Student: A tryptophan on a loop stands out at this site on the target, a protein-tyrosine-phosphatase from Gemmatimonadota. The binder is a 79-residue minibinder.

Target: MPSSRLHARRRRSAQIRLGSVTPRSILFVCHGNICRSPFAAAALLRSCPPDIASGVKVASAGFIGPDRSAPPNALVAASKFGVDLSTHRSALVTSESLRAADLVVVMSEQQAHNIRARVNASTFVLVLGDLDPKPVNRRTILDPWGQPDAAFDESYDRIDRCVRELVRIISGTH

Starting binder: MRLKFTNEFDPPQEFEVKSIRPVEMPFEPDYTYYKAKVKDVDSGDEYIVIIPVKNKDPKKIYAHPMGDEGSFAYKVEIL

Predicted structure:
């Protein structure tokens, strides 16, 4: 199946499933919790209407050790979107944080696979890239860590597009 | 050197360190990253793990498998 047709199919499925829930606790997850997921969480809160934002708990976590800061080029790239990551400290994904979340948002299929093995069937695990309104060849939102500044700009622009779609959909269910 | 790996999701595992060396991570100056080849003492299986150690707080150590972005971190105890 061509990548563009597979994306359109995944996007439609994600939109339908997301439209059937009213999430009150959203956990964004990436590998390190220093670049992608903290940006996604902040971008969601900035994009939410205030009445929706007050009713939604948003957090982020990762799979590497805790208490790590966002790197300098993440701070620069995030600031272009009005996001300040300077006080962010990474947190580990825990069984408690997974159980508390109505919606878990991940950056890749591999992350989704591992999270789904640890949550109830009722917990929605969303691959963020499936919401991308642009035709894309790649499901994963690439990790910009250790890459040039342009990689951060590209990953953050894609996260912003997907998060705006997420906000649009959940605003209709609240 | 023997290491014990624990997390909330997996059974505890004990490893013998076969080799360990620092690796360069110039964009993370607060950490020293170690790359270690370890052998599971029960199964004999060998793995490569990444062990980021915060330079100012080296007592809280976590490890993760190399090349697997979705595996849960392990707390590390030196035995």
């Amino acid at each position: 199946m061509p990548s563009s047709r597979l994306h359109a199919r995944r996007r439609r499925s994600a939109q339908i499933r997301l439209g059937s829930v009213t999430p009150r606790s959203i956990l964004f997850v990436c590998h390190g919790n220093i670049c992608r997921s903290p940006f996604a969480a902040a971008a969601l809160l900035r994009s939410c209407p205030p009445d929706i934002a007050s009713g939604v708990k948003v957090a982020s976590a990762g799979f590497i050790g805790p208490d790590r800061s966002a790197p300098p080029n993440a701070l620069v790239a995030a600031s272009k979107f009005g996001v300040d990551l300077s006080t962010h400290r990474s947190a580990l994904v825990t069984s408690e944080s997974l159980r508390a979340a109505d919606l878990v948002v991940v950056m890749s299929e591999q992350q989704a696979h591992n999270i789904r093995a640890r949550v109830n069937a009722s917990t929605f695990v969303l691959v963020l890239g499936d919401l991308d309104p642009k035709p894309v060849n790649r499901r994963t939102i690439l990790d910009p860590w250790g890459q040039p500044d342009a990689a951060f700009d590209e990953s953050y622009d894609r996260i912003d597009r997907c998060v705006r779609e997420l906000v649009r959909i959940i605003s209709g269910t609240h | 050197m023997r290491l014990k790996f624990t997390n909330e999701f997996d059974p505890p595992q004990e490893f013998e360190v076969k080799s360990i060396r620092p690796v360069e991570m110039p964009f993370e100056p607060d950490y020293t990253y170690y790359k270690a080849k370890v052998k599971d003492v029960d199964s004999g299986d060998e793995y490569i793990v990444i062990i980021p150690v915060k330079n100012k707080d080296p007592k809280k150590i976590y490890a993760h498998p190399m090349g697997d972005e979705g595996s849960f971190a392990y707390k590390v105890e030196i035995l």

Tutor: All the structures and binding changes here come from computation, not experiment. Each mutant is compared with the reference, the best design so far.

Student: The binder's loop residue Phe27 touches the target's Gly146. Its Glu69, also in a loop, makes a salt bridge to the target's Arg36 and hydrogen bonds to Ser108 and His31. How would you rate F27Y with E69S?

Tutor: Neutral, most likely, so neither is kept. Tyr27 adds the target's Pro71, while Ser69 only grazes Gln110 and Gln111. A gain may offset a loss, or neither may matter much.

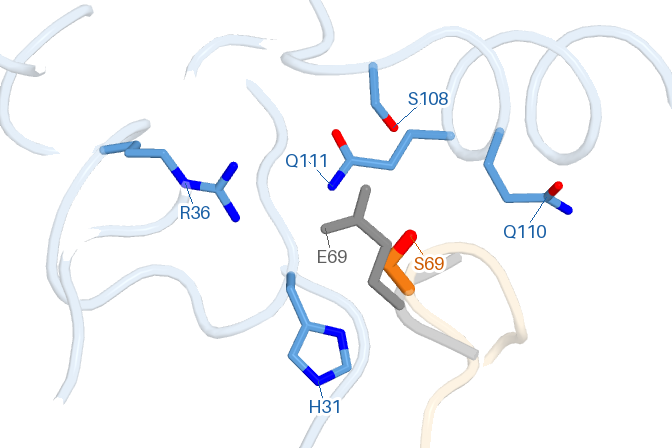
E69S near the target's His31, Arg36 and Ser108, with the old side chain gray, the new one orange and target residues blue. Dashes in these pictures mark polar contacts in a single prediction; the text follows the consensus of the predictions, so the two can differ.

Student: The binder's loop residue Glu8 rests against the target's Thr94 and hydrogen-bonds to Ser95's side chain and backbone. What happens to binding with E8K?

Tutor: It likely drops sharply, and no reliable complex emerges. Lysine reverses the charge and cannot accept those hydrogen bonds, which may be why.

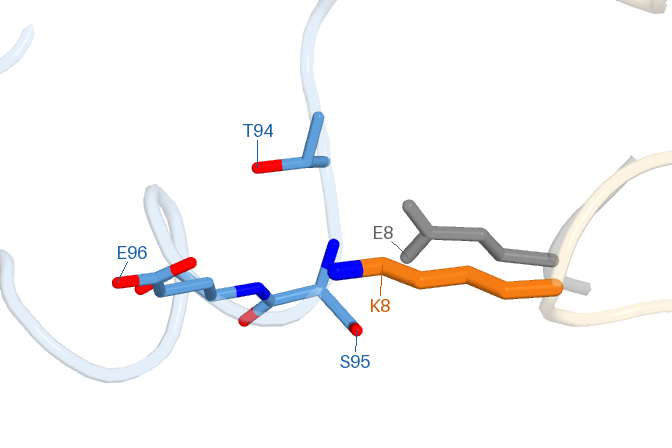
E8K laid onto the earlier design's pose, beside the target's Thr94, Ser95 and Glu96.

Student: Is E8L, at that same Ser95 contact, predicted to improve on the reference?

Tutor: No, it is a large step backward, again without a trustworthy pose. Leucine is uncharged, so the shared problem is probably losing glutamate's carboxylate.

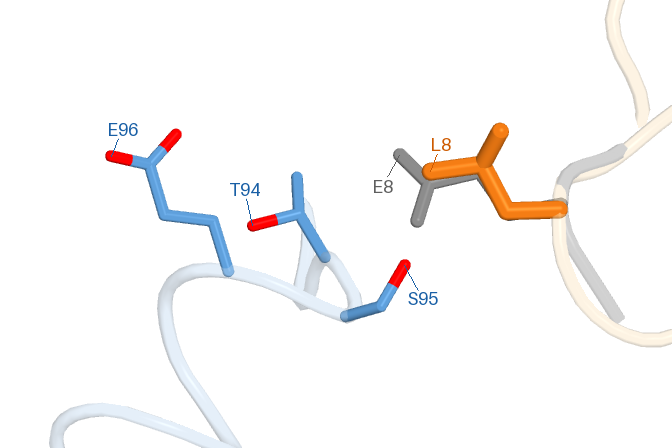
E8L beside the target's Thr94, Ser95 and Glu96.

Student: His64, on a binder strand, lies against the target's Ile64. Does H64K strengthen or weaken the complex?

Tutor: It is predicted to weaken it greatly, leaving the binder's placement uncertain. A flexible, charged chain may cover isoleucine less well than a compact ring.

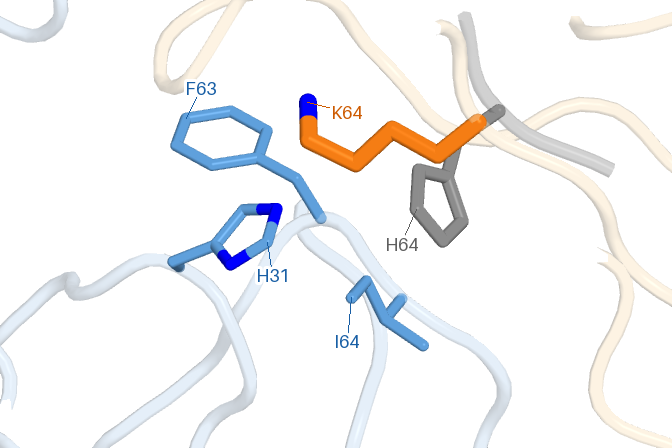
H64K with the target's His31, Phe63 and Ile64.

Student: The binder's loop residue Phe9 nestles among the target's Thr94, Ser95, Leu98 and Arg118, and Glu69 pairs with the target's Arg36. Does F9V with E69P make the association less stable?

Tutor: Yes, far less stable in the prediction, with no dependable pose. Valine may underfill the ring's space, and proline constrains the backbone. Either could be responsible.

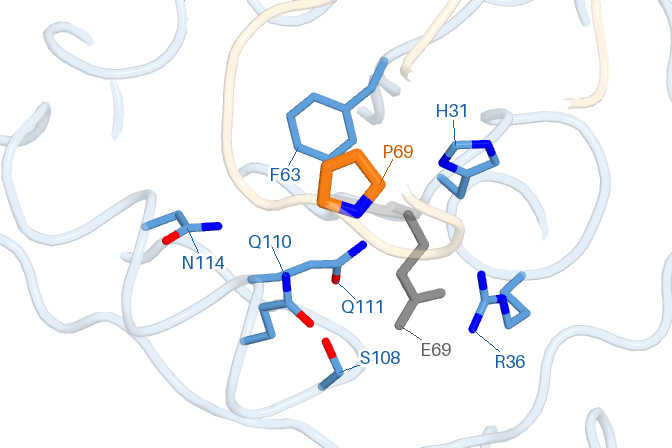
E69P near the target's His31, Arg36 and Ser108.

Student: The binder's loop residue Glu28 forms a salt bridge with the target's Arg68 and touches Trp145. Verdict on E28Q with F9I, at the Leu98 contact?

Tutor: Very detrimental, by prediction, and no convincing complex forms. Losing the charge pair or the aromatic ring could explain it.

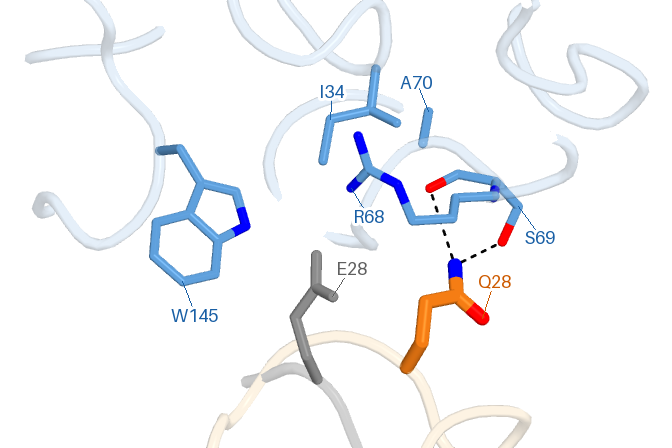
E28Q near the target's Arg68 and Trp145.

Student: Phe5, on the binder's first strand, has no lasting target contact. How does F5L rate?

Tutor: Strongly beneficial, most likely, and it becomes the reference. Leu5 makes no steady contact either. Elsewhere, the binder's Tyr33 gains the target's Trp145, Ala73 gains Phe63, and Glu69's backbone bonds to Gln110, while Lys54 loses its salt bridge to Asp67. The fold may settle differently, but these contacts don't establish a cause.

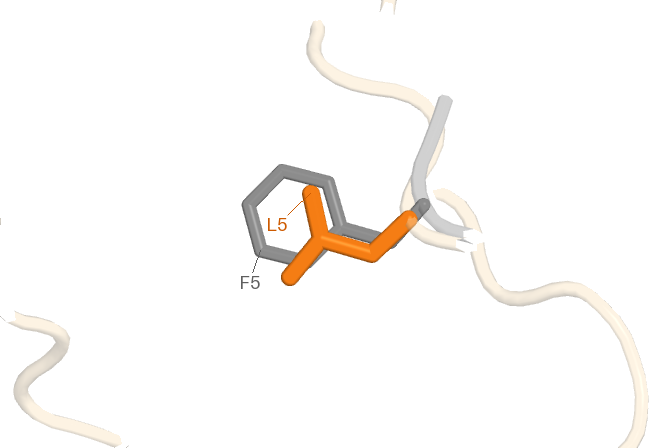
F5L, with no target residue close enough to be drawn.

Student: What happens with F9W plus F27L, where the old rings touch the target's Leu98 patch and Gly146, respectively?

Tutor: Binding likely goes down. Trp9 keeps the target's Thr94, Ser95 and Arg118 but loses Leu98, and Leu27 hardly reaches Gly146. The larger ring may fit poorly, though neither swap is isolated.

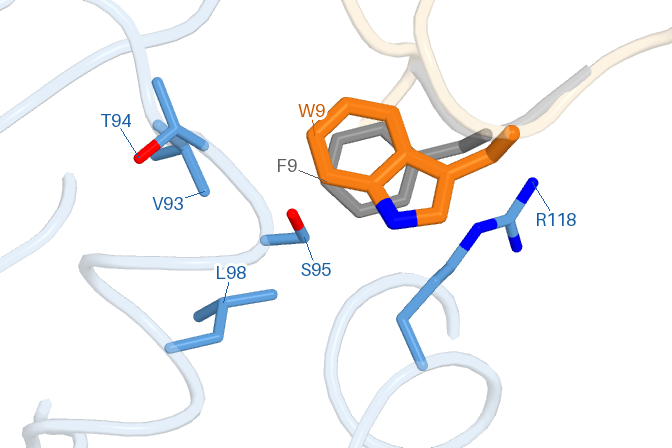
F9W among the target's Thr94, Ser95, Leu98 and Arg118.

Student: The binder's loop residue Asp68 only brushes the target's His31, Gln110 and Asn114 in this reference. Is D68H expected to be an improvement?

Tutor: No, a large step backward. His68 holds no steady contact, and the binder's Glu28 loses a hydrogen bond to the target's Trp145. That hardly explains so large a drop. Perhaps aspartate helps shape its loop.

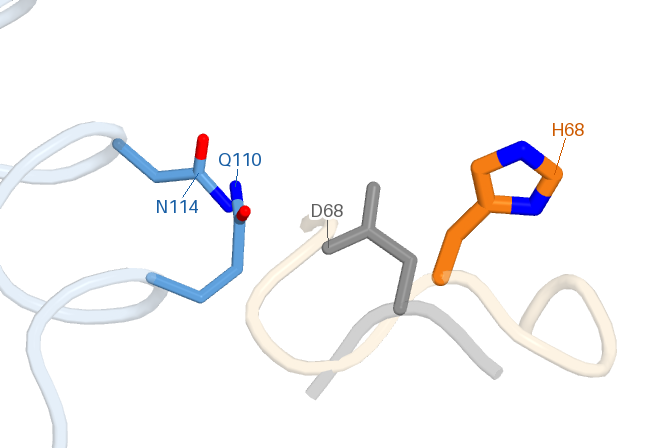
D68H near the target's Gln110 and Asn114.

Student: The binder's loop residue Asp10 forms a salt bridge with the target's Arg118, and its strand residue Pro52 grazes the target's Ile64 and Arg68. Does D10F with P52S strengthen or weaken the complex?

Tutor: It is predicted to strengthen it, and both enter the reference. Phe10 just skims the target's Arg118, and Ser52 skims Gly65. The binder's Pro26 replaces Glu28 against the target's Trp145, Phe27 moves to Pro72, and Tyr31 gains Gly65. The benefit may lie in this rearrangement, and the salt bridge appears dispensable.

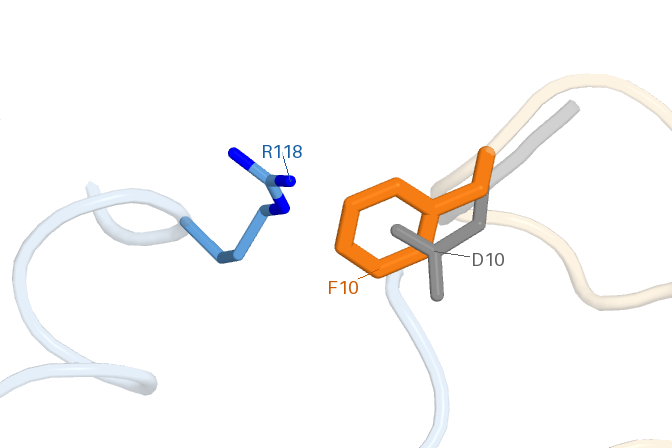
D10F beside the target's Arg118.

Student: The binder's Glu8 still bonds to the target's Ser95, and its loop residue Asp30 leans on the target's Arg68. Does E8T with D30Q make the association less stable?

Tutor: Yes, much less stable as modelled, with no credible pose. That fits the other Glu8 swaps, though removing Asp30's charge beside an arginine may contribute.

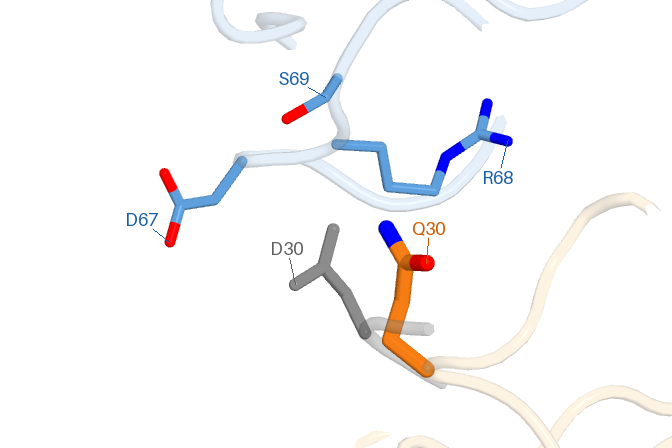
D30Q near the target's Asp67, Arg68 and Ser69.

Student: The binder's Glu69 engages the target's His31, Arg36, Ser108 and Gln110, and neighboring Gly70 bonds through its backbone to Asn114. Verdict on E69Q with G70I?

Tutor: Detrimental, in the prediction. Gln69 retains only the target's His31. Ile70 keeps the backbone bond and adds contact with Gln110 and Gln111. The lost salt bridge is a possible cause, but the Ser69 mutant tolerated that loss, so replacing glycine is also suspect.

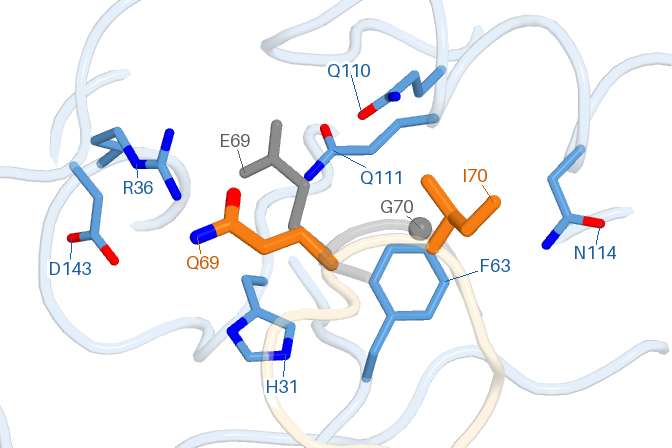
E69Q and G70I near the target's His31, Arg36, Gln110, Gln111 and Asn114.

Student: The binder's His64 meets the target's Ile64, and its loop residue Phe72 sits against Phe63, Val93, Asn114 and Arg118. How would you rate H64Y with F72I?

Tutor: Very harmful, most likely. Tyr64 still meets the target's Ile64, but Ile72 reaches only Phe63 and Val93. The smaller side chain may leave a gap, although tyrosine could share the blame.

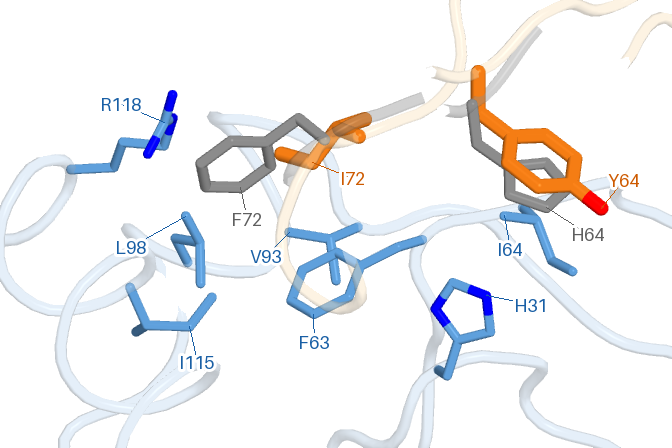
F72I and H64Y with the target's Phe63, Ile64, Val93 and Arg118.

Student: The binder's Asp68 now hydrogen-bonds to the target's Gln110, and Gly70 to Asn114. What happens with D68L plus G70Y?

Tutor: Binding likely falls. Leu68 trades its bond for a backbone one to the target's His31. Tyr70 keeps the Asn114 bond and adds contact with Gln110 and Gln111. As with Ile70, extra contact brings no net gain, perhaps because this loop needs glycine's flexibility.

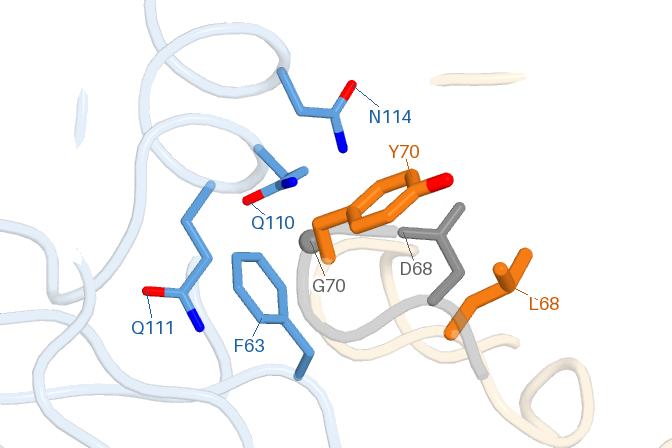
G70Y and D68L near the target's Gln110, Gln111 and Asn114.

Student: The binder's Phe10 skims the target's Arg118, and Phe27 rests on Pro72. Is F10E with F27D predicted to improve on the reference?

Tutor: Yes, an improvement, and both are kept. Glu10 also only skims the target's Arg118. Asp27 touches Pro71 and Pro72, and the binder's Glu28 returns to Trp145. Acids may suit this arginine-rich site, but neither new residue forms a salt bridge, so the cause is uncertain.

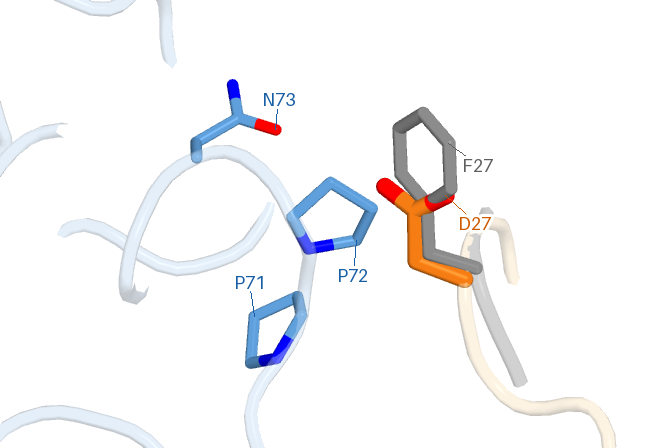
F27D beside the target's Pro71, Pro72 and Asn73.

Student: Which design is best overall?

Tutor: That one, carrying F5L, D10E, F27D and P52S relative to the start. It is predicted to bind far better, with a confidently modelled interface.

Final binder: MRLKLTNEFEPPQEFEVKSIRPVEMPDEPDYTYYKAKVKDVDSGDEYIVIISVKNKDPKKIYAHPMGDEGSFAYKVEIL

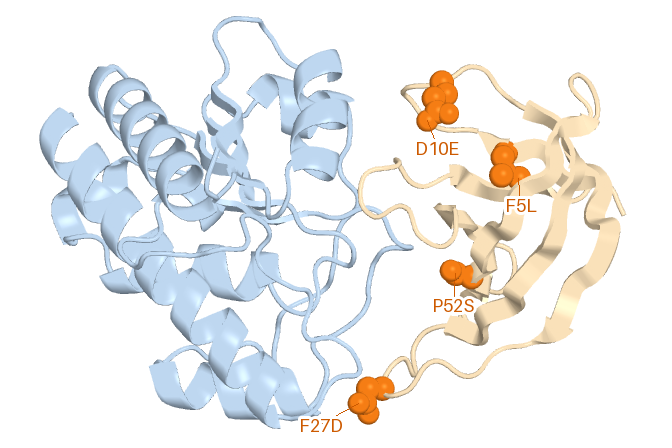
The final complex, with the target pale blue, the binder pale orange and side chains that differ from the start as orange spheres.

Student: What does this target want from a binder?

Tutor: The predictions favor glutamate at binder position 8 for the target's Ser95, histidine at 64 against the target's Ile64, and aspartate at 68 near Gln110. Lysine or leucine at 8, lysine at 64 and histidine at 68 are the clearest things to avoid. Leucine is favored over phenylalanine at 5, away from the interface.

Paired swaps give weaker evidence. They favor phenylalanine at binder positions 9 and 72, on the target's Leu98 and Phe63 patches, and glycine at 70 beside Asn114, so avoid resizing those. The best model also pairs the binder's Glu28, Asp30 and Glu69 with the target's Arg68, Arg89 and Arg36, although Glu69 may be replaceable. Binder positions 10 and 27 look more tolerant, and the predictions favor acids at both.